# Side-chain swaps in an antibody Fv against a DUF4288 protein

The surface covered by the antibody ran from the end of a helix, through a short loop and along an extended strand, with neighbouring strands contributing at one side. It offered an exposed tyrosine, a small nonpolar patch, accessible backbone groups and scattered lysines and glutamates. This surface belonged to a DUF4288 domain-containing protein from Flavobacteriales.

Target sequence: MTTDLKNNIMKKYFGIVLLRTKNETTNNCSFEETYLSIKSQNIDEARTVLEEYGKSCETTYKNQNEDVIVVNFEKIIDVNEFLREETQEKYQELYSRNFQDIESYSKFEKLYSQ

Starting heavy and light variable domains: VH: DVQLQESGPGLVKPSQSLSLTCSVTGYSITRYGLWNWIRQFPGNKLEWMGYIAYKGYTYYNPSLKNRVSITRDTSKNQFFLKLNSVTAEDTARYYCTRQTLRITYWGQGTLVTVSA VL: DIVMTQSQKFMSTSVGDRVSITCKASQNVKNMLAWYQQKPGQSPKLLIYSASNRATGVPDRFTGSGSGTDFTLTINNMKSEDLADYFCQQHWGGEFTFGAGTKLELK

A model of the two together, with the target as the first chain:
Amino acid sequence: MTTDLKNNIMKKYFGIVLLRTKNETTNNCSFEETYLSIKSQNIDEARTVLEEYGKSCETTYKNQNEDVIVVNFEKIIDVNEFLREETQEKYQELYSRNFQDIESYSKFEKLYSQ
Amino acid sequence: DVQLQESGPGLVKPSQSLSLTCSVTGYSITRYGLWNWIRQFPGNKLEWMGYIAYKGYTYYNPSLKNRVSITRDTSKNQFFLKLNSVTAEDTARYYCTRQTLRITYWGQGTLVTVSA
Amino acid sequence: DIVMTQSQKFMSTSVGDRVSITCKASQNVKNMLAWYQQKPGQSPKLLIYSASNRATGVPDRFTGSGSGTDFTLTINNMKSEDLADYFCQQHWGGEFTFGAGTKLELK
């Protein structure tokens, strides 16, 4: 297999995973979005890689009070192709979302707080 | 790819402390996972010594009776093992690992010999 | 403390055989059991997590089974590259305990 064939079929994708952390003693939950750059042949493969990453983060540990803490992969928030190839510019747009109005944006953000 | 590399003195005298460093590249030690120390004795028996979780919480093998401590320097992406009051029975190959539910990445291990 | 027992320290086998390696926990560890493979001169490598799930890149000829206290790693159609030491590890209760290992050898 030559390097040229592999390079010709690989694209860059932007992906977002949501991870849930639960304290099994207190029932408190928190959530974290993690943003990734992914190299893959197509968007379906990129989604698979993103899923594998999210699952690879699943962990159980004890905190200072010896409470059991569980981290689970919750879901993929989004995956899409990079807007532009990487450059040496001062800044580079990688990903964007558009919302019709402030109420739509507030409803979206409120969903994660519930 | 995540890579882990152990380093430290290969020879330690009895009653002294053993100190090792795990240098991590390709992933931040402040991100998801348990950052463990595991040792392998002559005869291939494995023993988990403890971890520092990505949030900084530590948990140790009770059989090491507070001889062990694990710390980190997040700015260098390193975590450390200290084992106090060593004897010849602490002679082993020492590994650092990143462990989650579904994956475990191991360093190459470093041999530590305890002898007079 | 939970003790993990691998009753056979050595197992003789041939290429193409079906091989079963057992691991017994002194207490119920539910499905919180992993299997590791270690080849000479190498670090251990995760094969099976949560008793029955293959880690990424592990051939489907490796299968894990069992729950509670009795666990088995089975290698179907054994290959020469599968000659190694095999360790079980439990992680129930926030501690990790390893079995003593089983070495797979050619007859």
């Amino acid at each position: 297999m030559t390097t040229d064939l592999k390079n010709n079929i690989m694209k860059k994708y932007f992906g977002i995973v949501l991870l849930r952390t639960k304290n099994e003693t207190t029932n408190n939950c928190s959530f974290e979005e993690t943003y990734l750059s992914i190299k893959s042949q197509n968007i379906d493969e990129a989604r698979t890689v993103l899923e594998e990453y999210g699952k690879s983060c699943e962990t159980t540990y004890k905190n200072q009070n010896e409470d059991v803490i569980v981290v689970n992969f919750e879901k993929i928030i989004d995956v899409n192709e990079f807007l532009r190839e990487e450059t040496q510019e001062k800044y580079q747009e990688l990903y964007s979302r558009n919302f019709q109005d402030i109420e739509s944006y507030s409803k979206f953000e409120k969903l994660y707080s519930q | 790819d995540v890579q882990l590399q152990e380093s430290g003195p290969g020879l330690v005298k009895p009653s002294q402390s053993l100190s090792l460093t795990c240098s991590v590249t390709g992933y931040s030690i402040t991100r998801y996972g348990l950052w463990n120390w595991i040792r392998q004795f002559p005869g291939n028996k494995l023993e988990w010594m403890g971890y520092i979780a990505y949030k900084g919480y530590t948990y140790y093998n009770p059989s090491l009776k507070n001889r062990v401590s694990i710390t980190r320097d997040t700015s260098k992406n390193q975590f450390f093992l200290k084992l106090n009051s060593v004897t010849a029975e602490d002679t082993a190959r020492y590994y650092c690992t990143r462990q989650t539910l579904r994956i475990t990445y191991w360093g190459q291990g470093t041999l530590v010999t305890v002898s007079a | 403390d939970i003790v993990m027992t691998q009753s056979q320290k050595f197992m003789s086998t041939s290429v193409g055989d079906r091989v079963s390696i057992t691991c017994k926990a002194s207490q119920n560890v539910k499905n919180m059991l992993a299997w590791y493979q270690q080849k000479p001169g190498q670090s251990p490598k995760l094969l099976i997590y949560s008793a029955s799930n293959r880690a990424t890149g592990v051939p489907d000829r490796f299968t894990g089974s069992g729950s509670g206290t009795d666990f088995t790693l089975t290698i179907n159609n054994m290959k020469s590259e599968d000659l190694a030491d095999y360790f079980c590890q439990q992680h129930w209760g926030g501690e990790f305990t390893f079995g003593a290992g089983t070495k797979l050898e050619l007859k």

Residues are numbered sequentially along each chain, without an antibody numbering scheme. All structures and binding effects were model predictions, and experiments might show something different. Each candidate was made from the current lead, initially the starting design, and compared with it.

## Heavy CDR2 and CDR3 along the strand and helix

The first candidate carried heavy Y59H in CDR2, and its predicted binding was essentially unchanged. The tyrosine had hydrogen-bonded to target K62 and rested against both K62 and E66, whereas the smaller histidine only leaned on K62. The hydrogen bond and the E66 contact therefore seemed to contribute little. The starting design remained the current lead.

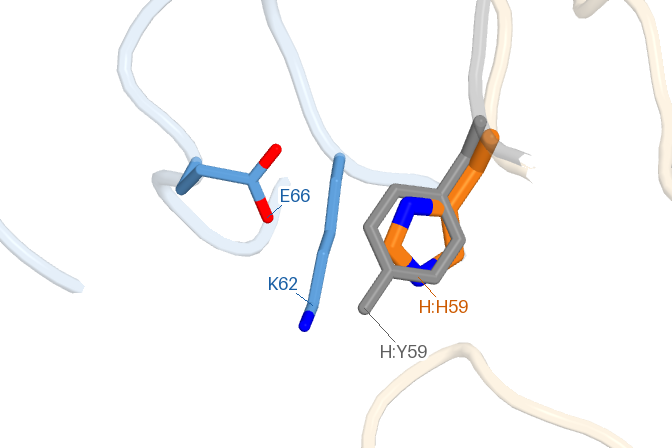
Heavy Y59H beside target K62 and E66, with the old side chain in gray, the new one in orange and target residues in blue. Throughout, dashed lines are the polar contacts of just the one model drawn; only those that persist from model to model count as bonds in the text.

Heavy Y59L combined with heavy R98L scored far below the current lead. Heavy Y59 had engaged target K62 and E66, while heavy R98, at the base of CDR3, had only grazed target S56. The candidate could not be placed reliably on the target, so its contacts were unknown. The arginine may have supported the shape of its loop, but neither swap was tested alone, and both were dropped.

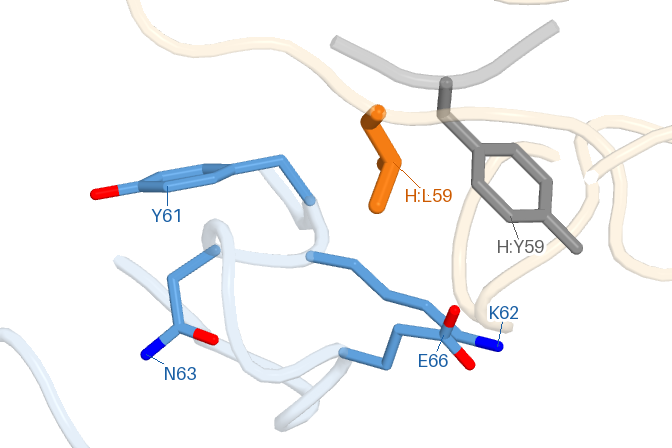
Heavy Y59L with target Y61, K62, N63 and E66.

With heavy T100N in CDR3, predicted binding was reduced. The threonine had sat against target S56 near the end of the helix and hydrogen-bonded to its backbone. No dependable complex emerged for the asparagine. Although also polar, it lacks the branch near the backbone and holds its polar group farther out, which may have suited this close approach poorly. Threonine was retained.

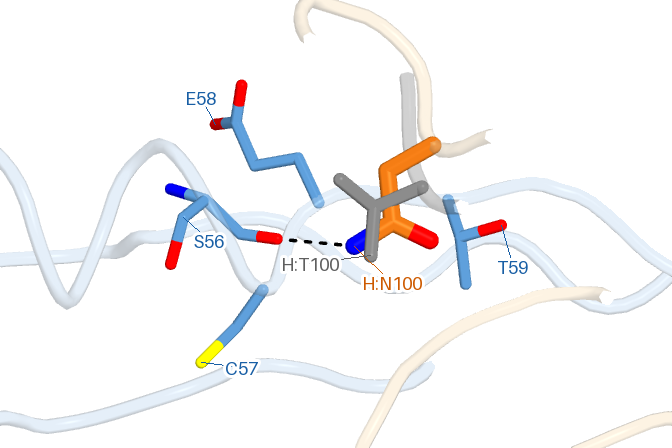
Heavy T100N near target S56, C57, E58 and T59.

## Heavy CDR1 at the nonpolar patch

The CDR1 swap heavy Y32H was predicted to strengthen binding. The tyrosine had lain against target L19, E32, C57 and V71, with a hydrogen bond to target E32. Histidine kept that bond and the contacts with L19 and C57. Elsewhere, heavy T100 reached target T59, and light E95 settled against target K62 in a salt bridge, while heavy Y54 lost target V71 and light G93 lost its backbone hydrogen bond to K62. The smaller polar ring plausibly let the Fv sit differently while still satisfying the glutamate. This candidate became the current lead.

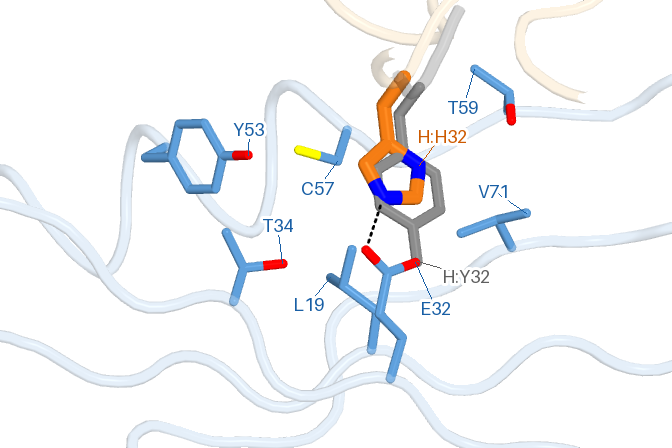
Heavy Y32H among target L19, E32, T34, Y53, C57, T59 and V71.

## The polar margins

Light F96Y, in CDR3, scored about level with the current lead. The phenylalanine had made no lasting contact with the target, and the tyrosine only brushed target T60. Its added hydroxyl apparently found no useful partner, and the swap was not kept.

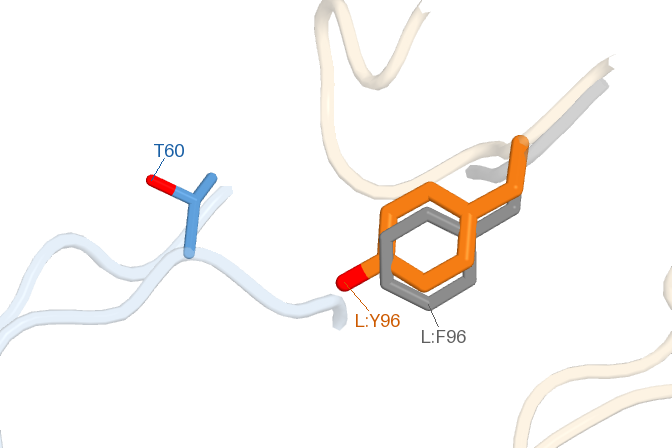
Light F96Y near target T60.

Predicted binding was about the same with heavy Y59N. The short asparagine gave up the hydrogen bond to target K62 and the packing against K62 and E66, leaving only a glancing contact with the lysine. As with histidine, this suggested that the position contributed little. The current lead kept its tyrosine.

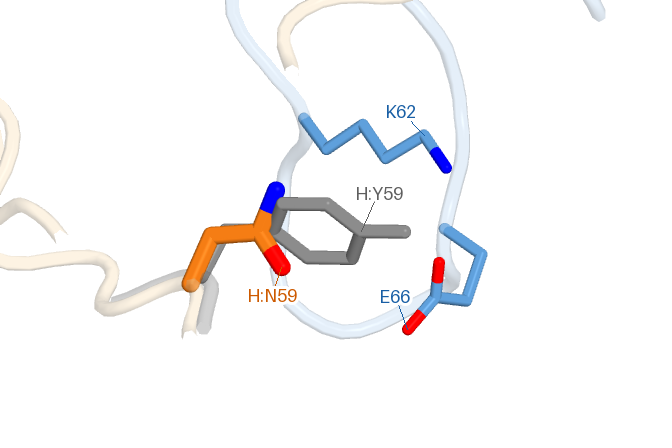
Heavy Y59N beside target K62 and E66.

A candidate pairing heavy Q99T and heavy R102Q in CDR3 scored below the current lead. Heavy residue 99 skimmed target T59 in either form. Heavy R102 had formed a salt bridge with target E58 while lying against the like-charged target K55; glutamine kept the K55 contact but removed both attraction and repulsion. Contacts gained from heavy I103 to target S56 and from light H91 to the backbone of target T60 did not compensate. The lost salt bridge was a possible cause, though the swaps were not separated. Neither was carried forward.

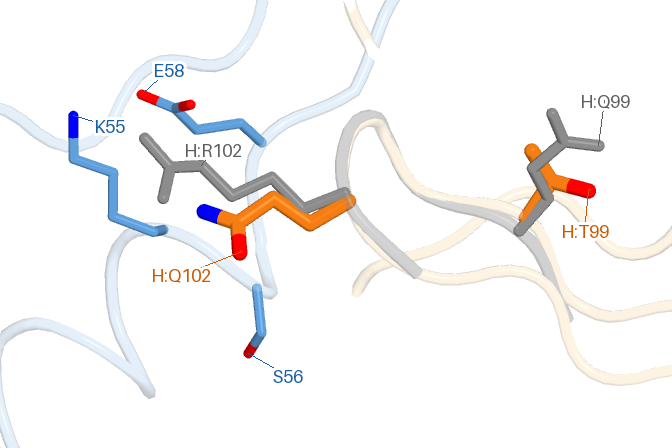
Heavy R102Q and Q99T with target K55, S56 and E58.

Together, heavy R31H in CDR1 and heavy Y54F in CDR2 left predicted binding about unchanged. The arginine had made a salt bridge with target E32 and a hydrogen bond to target T34, and histidine held no persistent contact in their place. Phenylalanine rested on target Y61 as the tyrosine had. Unless opposing effects cancelled, the arginine's bonds and the tyrosine's hydroxyl were both dispensable, perhaps because water competes well for exposed polar groups. The pair was set aside.

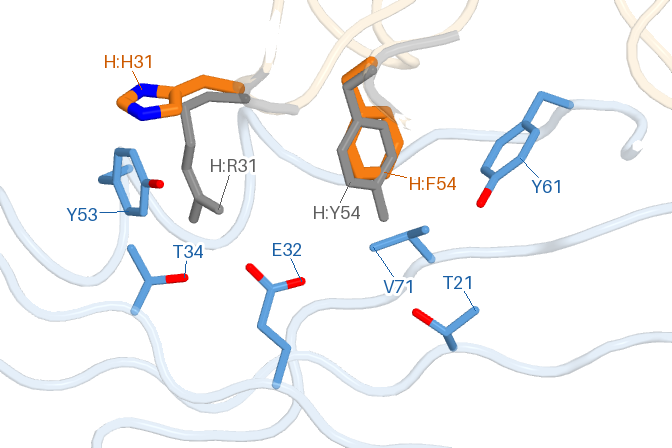
Heavy Y54F and R31H with target T21, E32, T34, Y53, Y61 and V71.

## Around target T59 and Y61

Heavy Y54W was predicted to weaken binding. Where tyrosine had touched target Y61, the larger indole also reached target T59 and V71. Heavy L34 gained contact with target T59 as heavy T100 lost it. The added packing did not explain the result, although the bulkier ring may have displaced CDR3 from a better position. Tyrosine stayed.

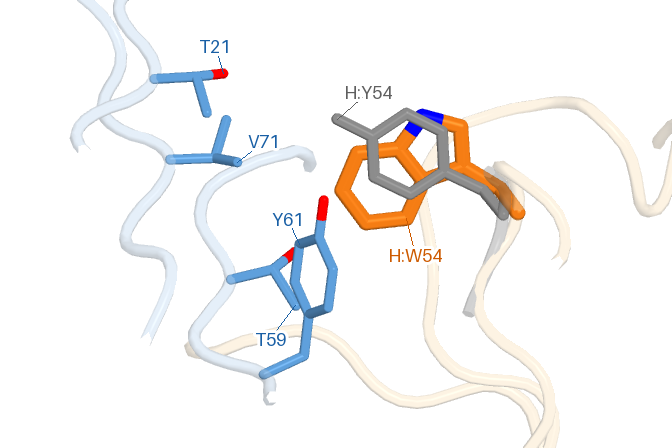
Heavy Y54W with target T21, T59, Y61 and V71.

The candidate bearing heavy Q99A scored on a par with the current lead. Glutamine and alanine both made only marginal contact with target T59, so the long polar side chain appeared to do little for the interface. The swap was not adopted.

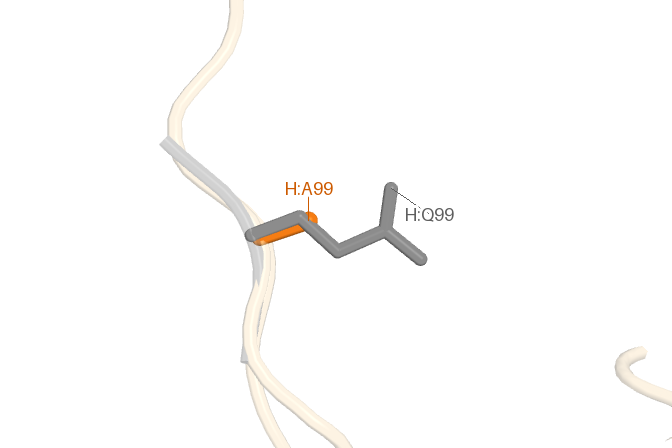
Heavy Q99A, with no target residue close enough to be drawn.

For heavy Y51D in CDR2, predicted binding was greatly reduced. The tyrosine had pressed against target Y61 and hydrogen-bonded to the backbone of target K62. The modelled placement of the candidate was too uncertain to read new contacts. Aspartate was probably too short for either role, and would have put a charge where an aromatic ring had packed. The current lead stood.

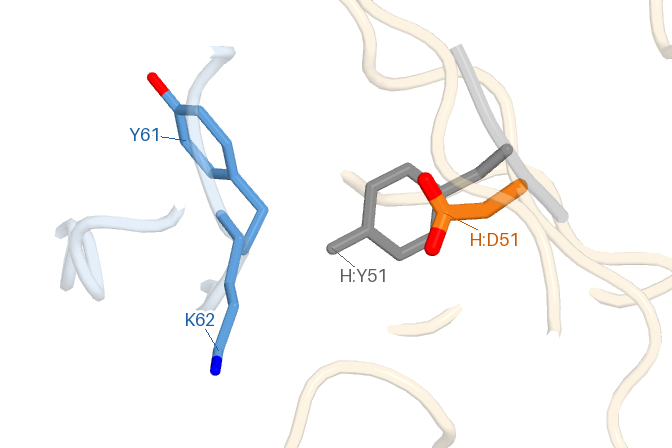
Heavy Y51D beside target Y61 and K62.

Heavy A53F with heavy Y59E, both in CDR2, was predicted to weaken binding sharply. The small alanine had fitted against target Y61, and heavy Y59 had lain along target K62 and E66. No trustworthy bound arrangement was obtained. Phenylalanine might have crowded target Y61, and glutamate might have been repelled by target E66. The tolerance of heavy position 59 for neutral replacements pointed toward crowding, without excluding a charge effect. Both swaps were discarded.

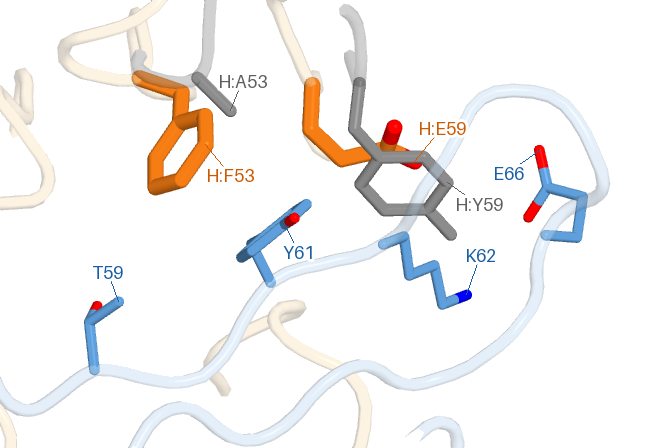
Heavy Y59E and A53F with target T59, Y61, K62 and E66.

## Light CDR3 and heavy CDR2 at the target hairpin

Light G93R, in CDR3, scored above the current lead. The glycine had only fleeting contact with target T60, K62 and V68, whereas arginine lay against V68. The aliphatic stretch of an arginine can cover a nonpolar side chain while its charged tip stays exposed, and that tip may also have suited the acidic residues nearby. The swap joined heavy Y32H in the current lead.

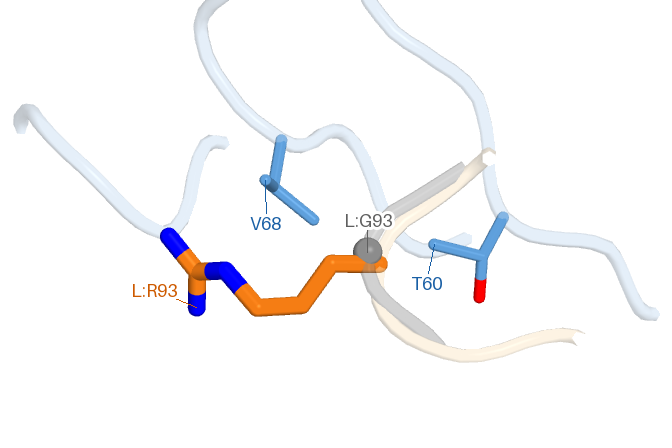
Light G93R near target T60 and V68.

Predicted binding was much reduced by heavy K55L in CDR2. The lysine had scarcely touched target Y61, and the leucine candidate yielded no reliable complex, so the contacts did not account for the loss. Longer-range attraction to the acidic target or an effect on loop shape remained possible. The lysine was kept.

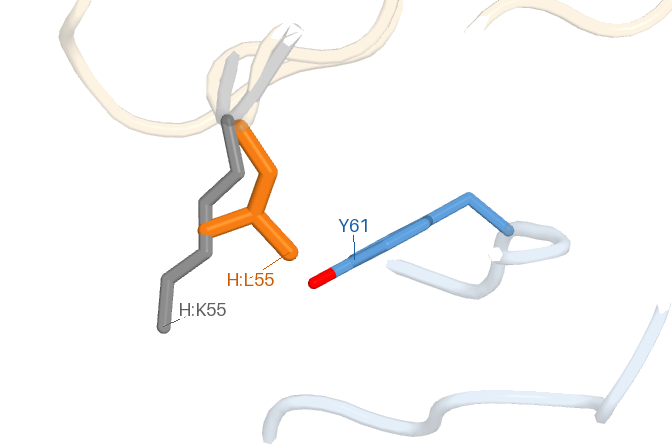
Heavy K55L, laid onto the earlier design's pose, near target Y61.

When heavy Y57D in CDR2 was combined with light H91K in CDR3, predicted binding was improved. The tyrosine had spread across target Y61, N63 and Q64, while aspartate touched only N63. Light H91 had lacked a stable contact, and lysine just reached target T60. Around them, heavy T58 gained a hydrogen bond to target Q64, heavy L34 met target T59, and heavy Y54 regained target V71.

In exchange, heavy Y59 lost its hydrogen bond to target K62, light E95 stopped packing against that lysine, and heavy R102 lost its salt bridge with target E58, which was evidently not essential. The Fv may have settled more favorably along the hairpin, but neither swap could be credited alone. Both entered the current lead.

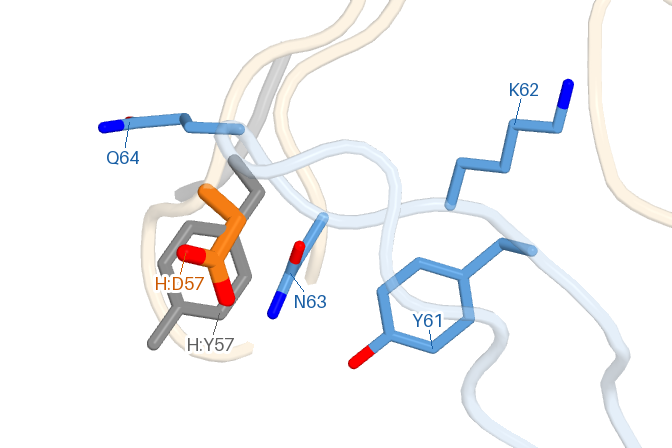
Heavy Y57D with target Y61, K62, N63 and Q64.

Heavy Y59F made no appreciable difference to predicted binding. Both rings lay against target K62 and E66, and the tyrosine's hydrogen bond was already absent. The contact of heavy Y54 with target V71 and the bond from heavy T58 to target Q64 disappeared without evident cost, suggesting that neither was decisive. The swap was not retained.

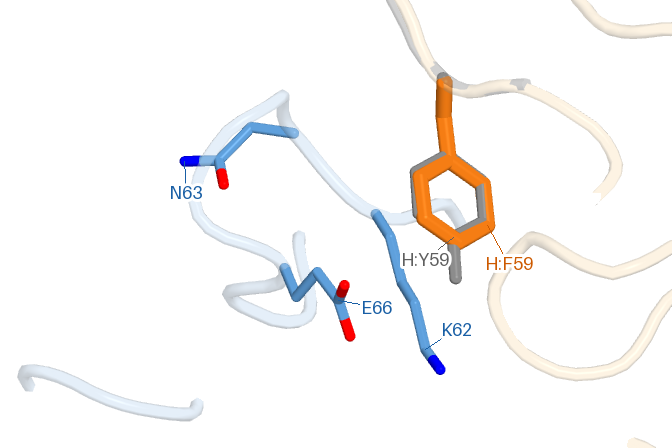
Heavy Y59F beside target K62, N63 and E66.

## The interface as a whole

The best design carried heavy Y32H, heavy Y57D, light H91K and light G93R. It scored far above the starting design, and its interface was predicted with confidence. In this complex, light R93 rested against target T60 and V68 and formed a salt bridge with target E24.

Final sequences: VH: DVQLQESGPGLVKPSQSLSLTCSVTGYSITRHGLWNWIRQFPGNKLEWMGYIAYKGDTYYNPSLKNRVSITRDTSKNQFFLKLNSVTAEDTARYYCTRQTLRITYWGQGTLVTVSA VL: DIVMTQSQKFMSTSVGDRVSITCKASQNVKNMLAWYQQKPGQSPKLLIYSASNRATGVPDRFTGSGSGTDFTLTINNMKSEDLADYFCQQKWRGEFTFGAGTKLELK

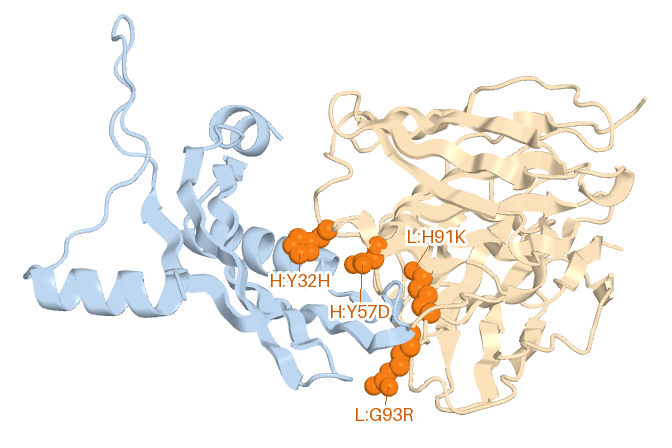
The whole final complex, with the target in pale blue, the binder in pale orange and side chains that differ from the start as orange spheres.

The predictions favored a binder that enclosed target Y61 and bonded to the nearby backbone. Heavy L34, Y51, A53 and Y54 surrounded that ring, with heavy Y51 also bonding to the backbone of target K62. Heavy T100 and L101 engaged the backbone of target S56 and E58. The preferred side chains were tyrosine at heavy 51, threonine at heavy 100, a compact polar ring at heavy 32, a single aromatic ring at heavy 54, arginine at light 93 and probably a small residue at heavy 53. Aspartate at heavy 57 and lysine at light 91 were favored as a pair. Heavy 59 tolerated histidine, asparagine and phenylalanine, and heavy 99 tolerated alanine.

The predictions argued against aspartate at heavy 51, tryptophan at heavy 54, asparagine at heavy 100 and leucine in place of heavy K55, despite that lysine's slight contact. They also disfavored the heavy-chain pairs Y59L with R98L, Q99T with R102Q, and A53F with Y59E. On this surface, they favored side chains of fitting size and polarity over those that simply touched more of the target.